# Designing a minibinder for dihydroneopterin aldolase

A tyrosine on a strand near the end of the chain is the landmark of this site on dihydroneopterin aldolase from Saprospiraceae. The starting design, a 66-residue minibinder, pairs its fourth strand with that tyrosine's backbone, while its second and third strands meet a neighboring target helix. All structures and substitution effects here come from computation, not experiment.

Target sequence: MGTEIGKDVLAIEGMRFNVCHGLYEIEKTVSQVFLVDIYLGMNQNQEEDYKLEQIVDYIELYQLITKLVNVTDQFIETLTKRIVINVLQAFPLVFECRVRVSKMPQLGGVISRVYFEHTAYRKI

Starting binder: QDFIIMVIYIGDMTFFITDNNIFAYYEDSNGYSVVEDVVEDSEEFAELSKSEKVEYAKDFYKEENQ

Modelled complex:
Amino acid sequence: MGTEIGKDVLAIEGMRFNVCHGLYEIEKTVSQVFLVDIYLGMNQNQEEDYKLEQIVDYIELYQLITKLVNVTDQFIETLTKRIVINVLQAFPLVFECRVRVSKMPQLGGVISRVYFEHTAYRKI
Amino acid sequence: QDFIIMVIYIGDMTFFITDNNIFAYYEDSNGYSVVEDVVEDSEEFAELSKSEKVEYAKDFYKEENQ
Repeated sequence: MGTEIGKDVLAIEGMRFNVCHGLYEIEKTVSQVFLVDIYLGMNQNQEEDYKLEQIVDYIELYQLITKLVNVTDQFIETLTKRIVINVLQAFPLVFECRVRVSKMPQLGGVISRVYFEHTAYRKI
Repeated sequence: QDFIIMVIYIGDMTFFITDNNIFAYYEDSNGYSVVEDVVEDSEEFAELSKSEKVEYAKDFYKEENQ
């Protein structure tokens, strides 16, 4: 039971990145497709219209995520948490940040994707 | 952009240190992961050396755990 504030969400779903990385030399020449989904919780705007300082610039958000994905991590878990923390640092309007990073595993089965998802909150 | 230059771990908190700020990352009493802005005056903080910035984070942790 907490104090619930109405929440607006800005989301970018299905951001696709091709990144060459891995621990072995052959992996360094083969790109992997990462899919990133992000959901930003913000307080509801009570005004009739928005001002620039009251919105998150999703082009700037996309550019930040692009830079973070291009820094190689061994694990999607690490990348996912790194994105959450950097987004909360960069966008003060955001009080809740949820990120999912997905990749297609090479398991030889019928599994279509593996993902890790992390959520963090701004403390007042 | 204000990039993370150092990461330090003190007790149950992780501190992400930038040129202009410190972000404390931890689980709150309800089990939620939270990020807290530590620095009040970013211009004064930016003038600190790396070692002084580390001491800033340690001082914050001590105050939070008194």

## The strand pairing and the neighboring helix

Q: What happens when the binder's Asp2 changes to Leu, Ile4 to Thr and Val34 to Pro?

A: Predicted affinity decreases sharply, and no reliable complex emerges. Originally, Asp2's backbone hydrogen-bonds to target Gln89, Ile4 grazes the helix, and Val34 rests on target Tyr121. Proline lacks a backbone NH and may distort the pairing strand.

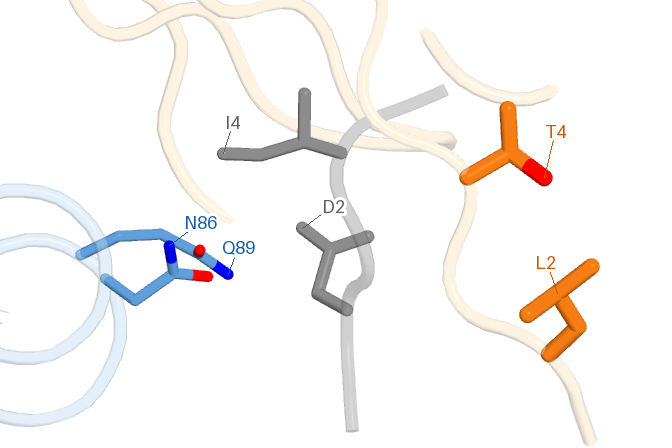
Asp2 to Leu and Ile4 to Thr, overlaid on the earlier pose near Asn86 and Gln89, with old side chains gray, new ones orange and target residues blue. In every panel, a dashed line is a polar contact in that particular model; a bond that most other predictions lack is treated as absent in the text.

Q: How does Phe23 to Glu fare with Val34 to Lys?

A: Computed binding goes far down, leaving the placement uncertain. Charges replace nonpolar groups that lay against target Gln89 and Tyr121, plausibly weakening both contacts.

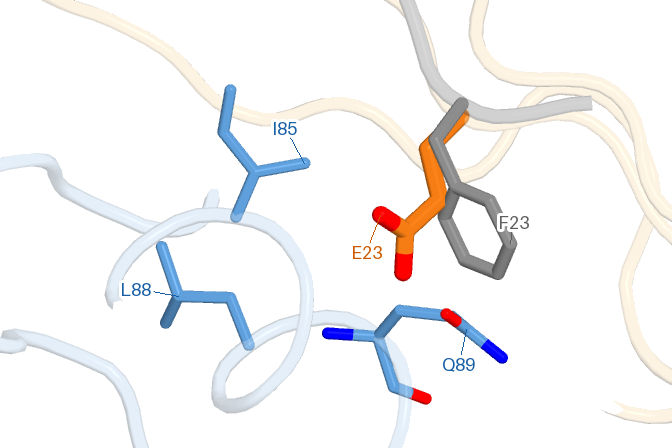
Phe23 to Glu, overlaid on the earlier pose beside target Ile85, Leu88 and Gln89.

Q: What about Phe23 to Tyr, Ser33 to Asp and Glu64 to Lys?

A: The calculation strongly disfavors them and finds no dependable pose. Glu64 had no lasting target contact. Ser33 sat against target Ala120, whose methyl group offers aspartate no charge partner, though the hydroxyl added at 23 could also matter.

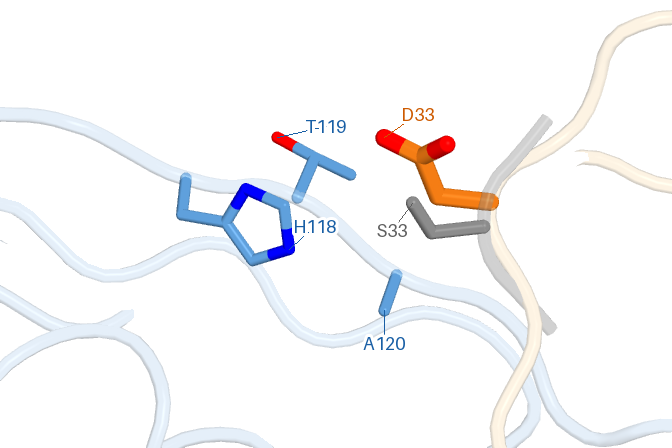
Ser33 to Asp beside target His118, Thr119 and Ala120.

Q: What follows from Val34 to Leu and Val35 to Asp?

A: Predicted affinity drops steeply, with no settled binding mode. Val35 touched target Leu88 and made backbone hydrogen bonds with Tyr121 and Lys123. Aspartate, charged and poorly suited to strands, probably undermines both roles.

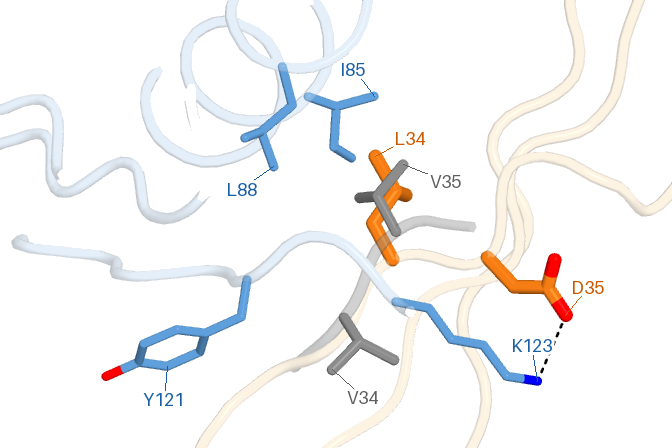
Val35 to Asp and Val34 to Leu near target Ile85, Leu88, Tyr121 and Lys123.

Q: How do Phe23 to Leu, Tyr26 to Lys and Ser33 to Glu perform?

A: The set is computed to be very unfavorable, and its pose is unreliable. Tyr26 hydrogen-bonded to target Lys123, which a lysine might repel, and an acid again replaces the serine facing Ala120. The individual effects cannot be separated.

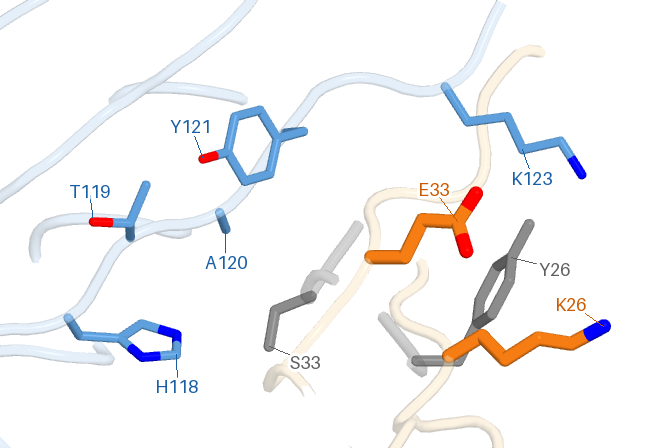
Ser33 to Glu and Tyr26 to Lys, overlaid on the earlier pose near target Ala120 and Lys123.

## Around target Ile85 and Tyr121

Q: What is the effect of Asp2 to Leu with Phe16 to Met?

A: Computed binding is essentially unchanged, so the starting design stays. Leu2 trades the backbone hydrogen bond to target Gln89 for packing, while Met16 takes over the contact with Ile85. An aromatic ring seems dispensable at 16.

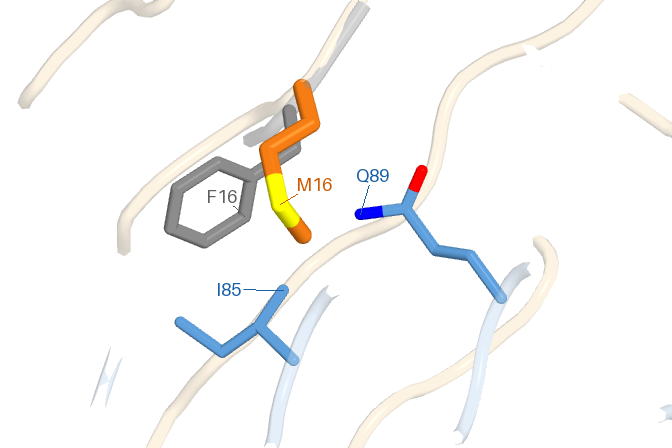
Phe16 to Met beside target Ile85 and Gln89.

Q: And Phe16 to Leu, Phe23 to Val and Val34 to Ala?

A: This variant is heavily disfavored by the calculation and cannot be placed reliably. Side chains that met target Ile85, Gln89 and Tyr121 all shrink, perhaps removing too much contact surface at once.

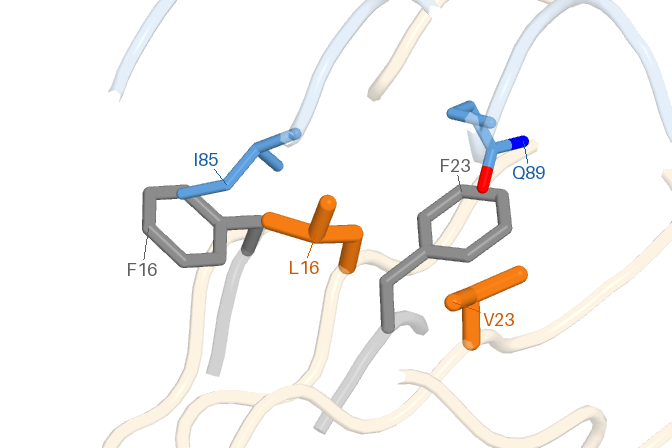
Phe16 to Leu and Phe23 to Val near target Ile85 and Gln89.

Q: What comes of Phe16 to Trp, Tyr32 to Leu and Val34 to Leu?

A: Predicted affinity decreases greatly, and no convincing complex forms. Tryptophan may crowd target Ile85. Both residues touching Tyr121 also change, and leucine suits strands less well than valine.

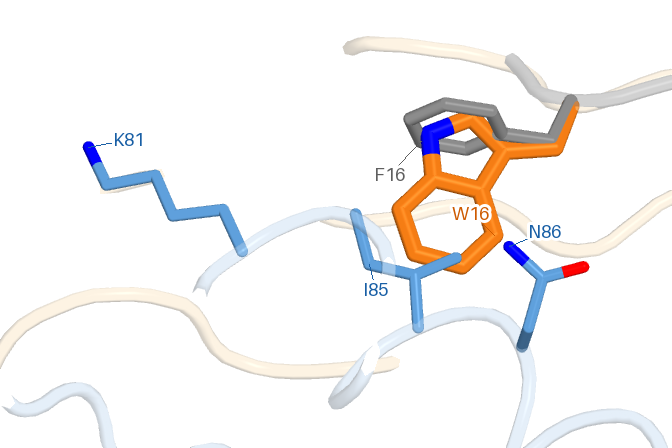
Phe16 to Trp, overlaid on the earlier pose near target Lys81, Ile85 and Asn86.

Q: How does Tyr32 to Asp do with Val34 to Ile?

A: Predicted affinity increases, making this the best design so far, and both substitutions carry forward. Asp32 still touches target Tyr121, while residue 34 shifts its contact from Tyr121 to Lys123. Isoleucine keeps valine's strand-friendly branching and may reach the lysine's hydrocarbon stem, but neither substitution is tested alone.

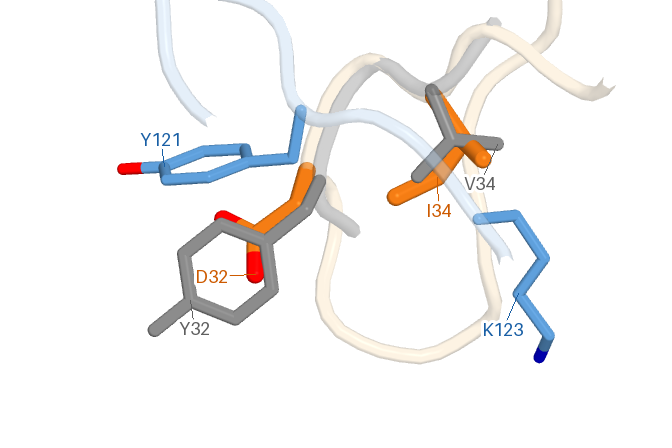
Val34 to Ile and Tyr32 to Asp beside target Tyr121 and Lys123.

## Facing target Gln89 and the Ala120 strand

Q: On this new background, what do Phe23 to Tyr and Ser33 to Gln do?

A: Computed binding falls a long way, with no trustworthy pose. A hydroxyl is added to the ring that met target Gln89, and a longer polar side chain replaces the serine facing Ala120. Either could fit poorly.

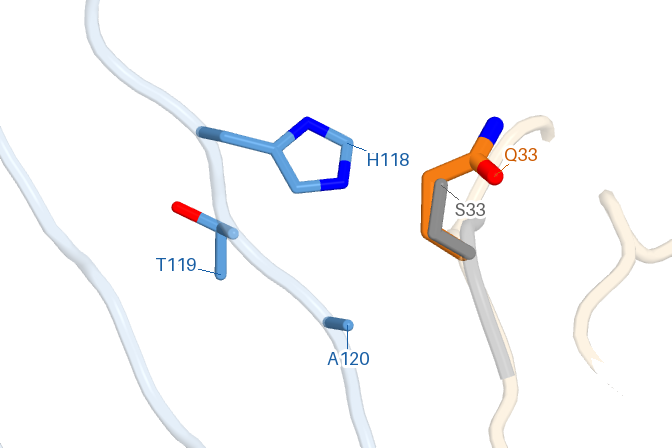
Ser33 to Gln beside target His118, Thr119 and Ala120.

Q: What if Phe23 to Tyr comes with Asp32 to Lys and Ile34 to Val?

A: The combination is computed to be highly unfavorable, and its placement is unresolved. It reverses the charge beside target Tyr121 and shortens the residue touching Lys123. Tyr23 recurs in unfavorable variants, which makes it suspect without isolating it.

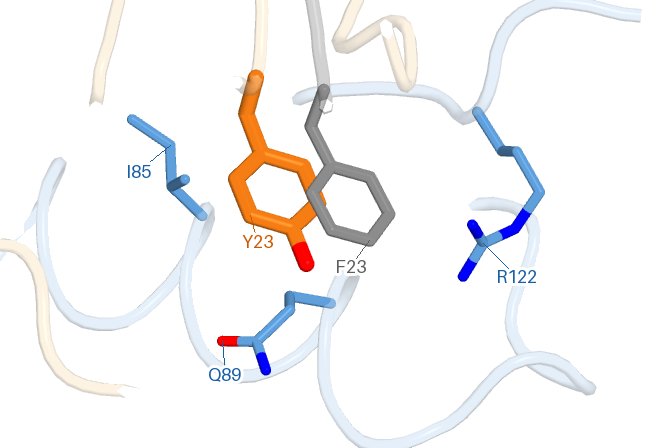
Phe23 to Tyr near target Ile85, Gln89 and Arg122.

Q: How are Asp2 to Pro, Ser33 to Glu and Val35 to Gln judged?

A: They are strongly disfavored, with no credible modelled complex. Long polar side chains replace the compact ones that faced target Ala120 and Leu88, a likely mismatch with those nonpolar partners. Proline also constrains the backbone that bonded to Gln89.

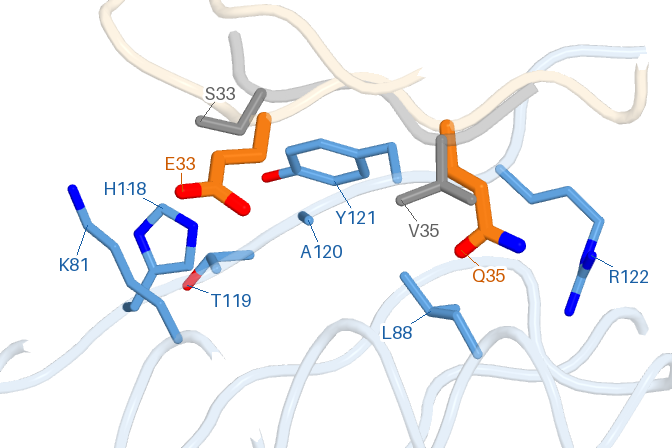
Val35 to Gln and Ser33 to Glu, overlaid on the earlier pose near target Leu88, Ala120 and Tyr121.

Q: What results from Asp32 to Thr and Ile34 to Tyr?

A: Predicted affinity holds about level, and the variant is not kept. Thr32 stays against target Tyr121, and Tyr34 spans Tyr121 and Lys123. Elsewhere, Asp2's backbone bond to Gln89 disappears, possibly offsetting the broader contact.

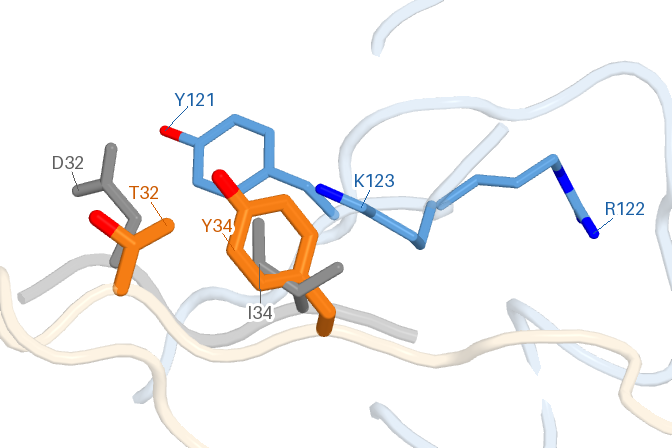
Ile34 to Tyr and Asp32 to Thr near target Tyr121, Arg122 and Lys123.

Q: What about Phe3 to Gln, Phe23 to Gln and Ser33 to Phe?

A: Computed binding goes down. Residue 3 loses its faint contact with target Gln89, though Gln23 still touches that residue. Phe33 keeps the strand pairing and reaches His118 as well as Ala120. However, Asp2's bond to Gln89 and Asp37's salt bridge with target Arg122 vanish, suggesting a shifted fit.

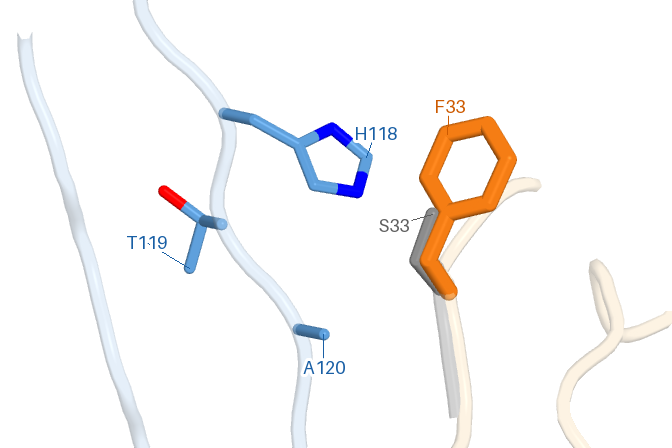
Ser33 to Phe beside target His118, Thr119 and Ala120.

## Across the helix and strand contacts

Q: How does Tyr25 to Leu fare with Val35 to Thr?

A: Predicted affinity decreases markedly, and the pose becomes doubtful. Leucine cannot make Tyr25's hydrogen bond to target His118. Threonine keeps valine's shape but brings a hydroxyl to the position facing Leu88. Either could be responsible.

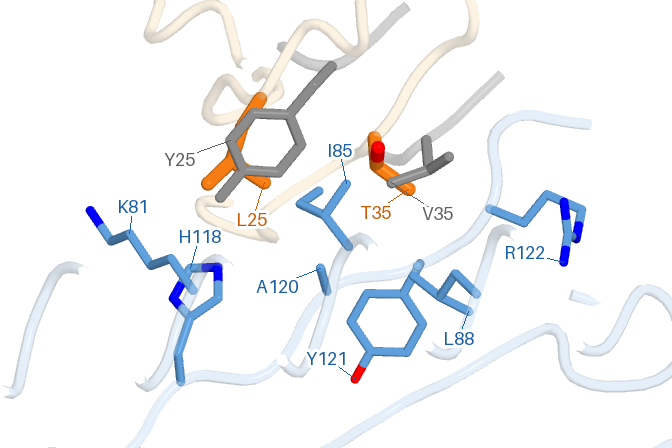
Val35 to Thr and Tyr25 to Leu near target Ile85, Leu88 and His118.

Q: What happens with Phe23 to Leu, Ser33 to Ala and Lys58 to Arg?

A: The set is computed to be highly favorable, and all three carry forward in the best design so far. Leu23 still lies against target Gln89, and Ala33 keeps the Ala120 contact and Tyr121 backbone pairing. Residue 58 has no stable target contact before or after. Binder Asp2 and Asn21 gain hydrogen bonds to Gln89. The smaller side chains may allow closer seating, although Leu23 also appeared in an unfavorable variant with Lys26 and Glu33.

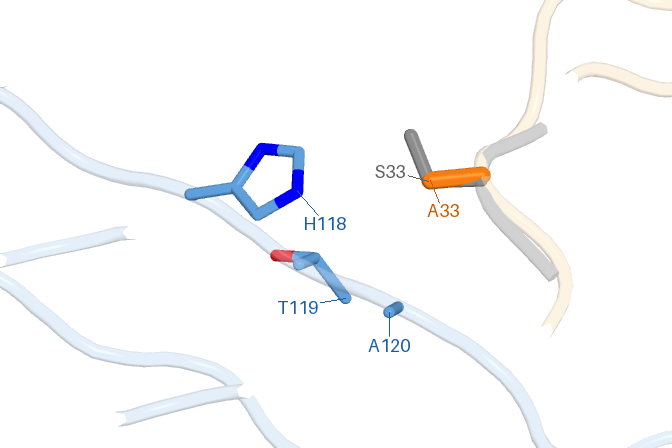
Ser33 to Ala beside target His118, Thr119 and Ala120.

Q: From there, what do Leu23 to Glu and Tyr26 to Trp do?

A: Computed binding goes down steeply, and no firm pose remains. Tyr26 was only brushing target Lys123, though tryptophan adds bulk there. As before, glutamate at 23 may be a poor replacement for nonpolar contact with Gln89.

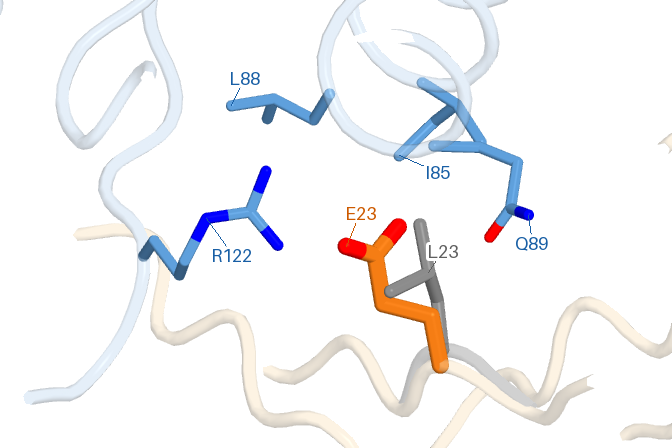
Leu23 to Glu, overlaid on the earlier pose near target Ile85, Leu88, Gln89 and Arg122.

Q: What follows from Gln1 to Gly, Leu23 to Phe and Arg58 to Lys?

A: The calculation strongly disfavors this variant. Phe23 still touches target Gln89, but the hydrogen bonds from Asp2 and Asn21 are lost, even with Ala33 retained. Residues 1 and 58 make no persistent target contact, so the ring likely hinders those bonds, though indirect effects remain possible.

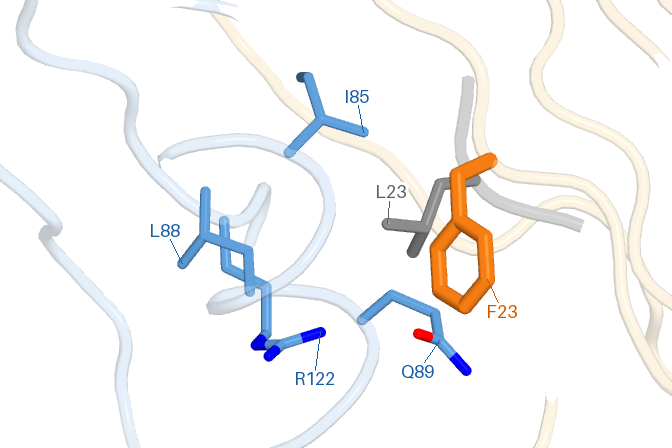
Leu23 to Phe near target Ile85, Leu88, Gln89 and Arg122.

## What the target asks of a binder

The best design overall carries Phe23 to Leu, Tyr32 to Asp, Ser33 to Ala, Val34 to Ile and Lys58 to Arg. Its modelled interface is confident, and its predicted affinity is far above that of the start.

Final binder: QDFIIMVIYIGDMTFFITDNNILAYYEDSNGDAIVEDVVEDSEEFAELSKSEKVEYARDFYKEENQ

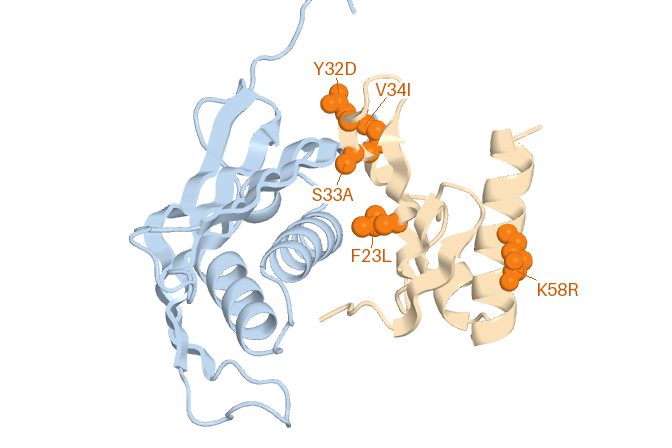
The final complex, with the target pale blue, the binder pale orange and side chains that differ from the start as orange spheres.

The predictions favor a binder strand whose residues 33 and 35 pair with the backbone of target Tyr121 and Lys123. Small, nonpolar side chains suit it: Ala33 against Ala120 and Val35 against Leu88. Nearby, the acidic Glu36 and Asp37 form salt bridges with target Lys123 and Arg122. Positions 32 and 34 allow some variety, with Asp and Ile or Thr and Tyr faring similarly.

On the helix, target Ile85 takes nonpolar contact from binder Phe16 and from Tyr25, which also hydrogen-bonds to His118. Target Gln89 is best served by Leu23 and Thr18 lying against it, with hydrogen bonds from Asp2 and Asn21.

Because substitutions came in groups, the cautions are inferences. The predictions argue against charged or long side chains at 33, polar ones at 23 or 35, proline or lysine at 34, and a return to the phenylalanine ring at 23.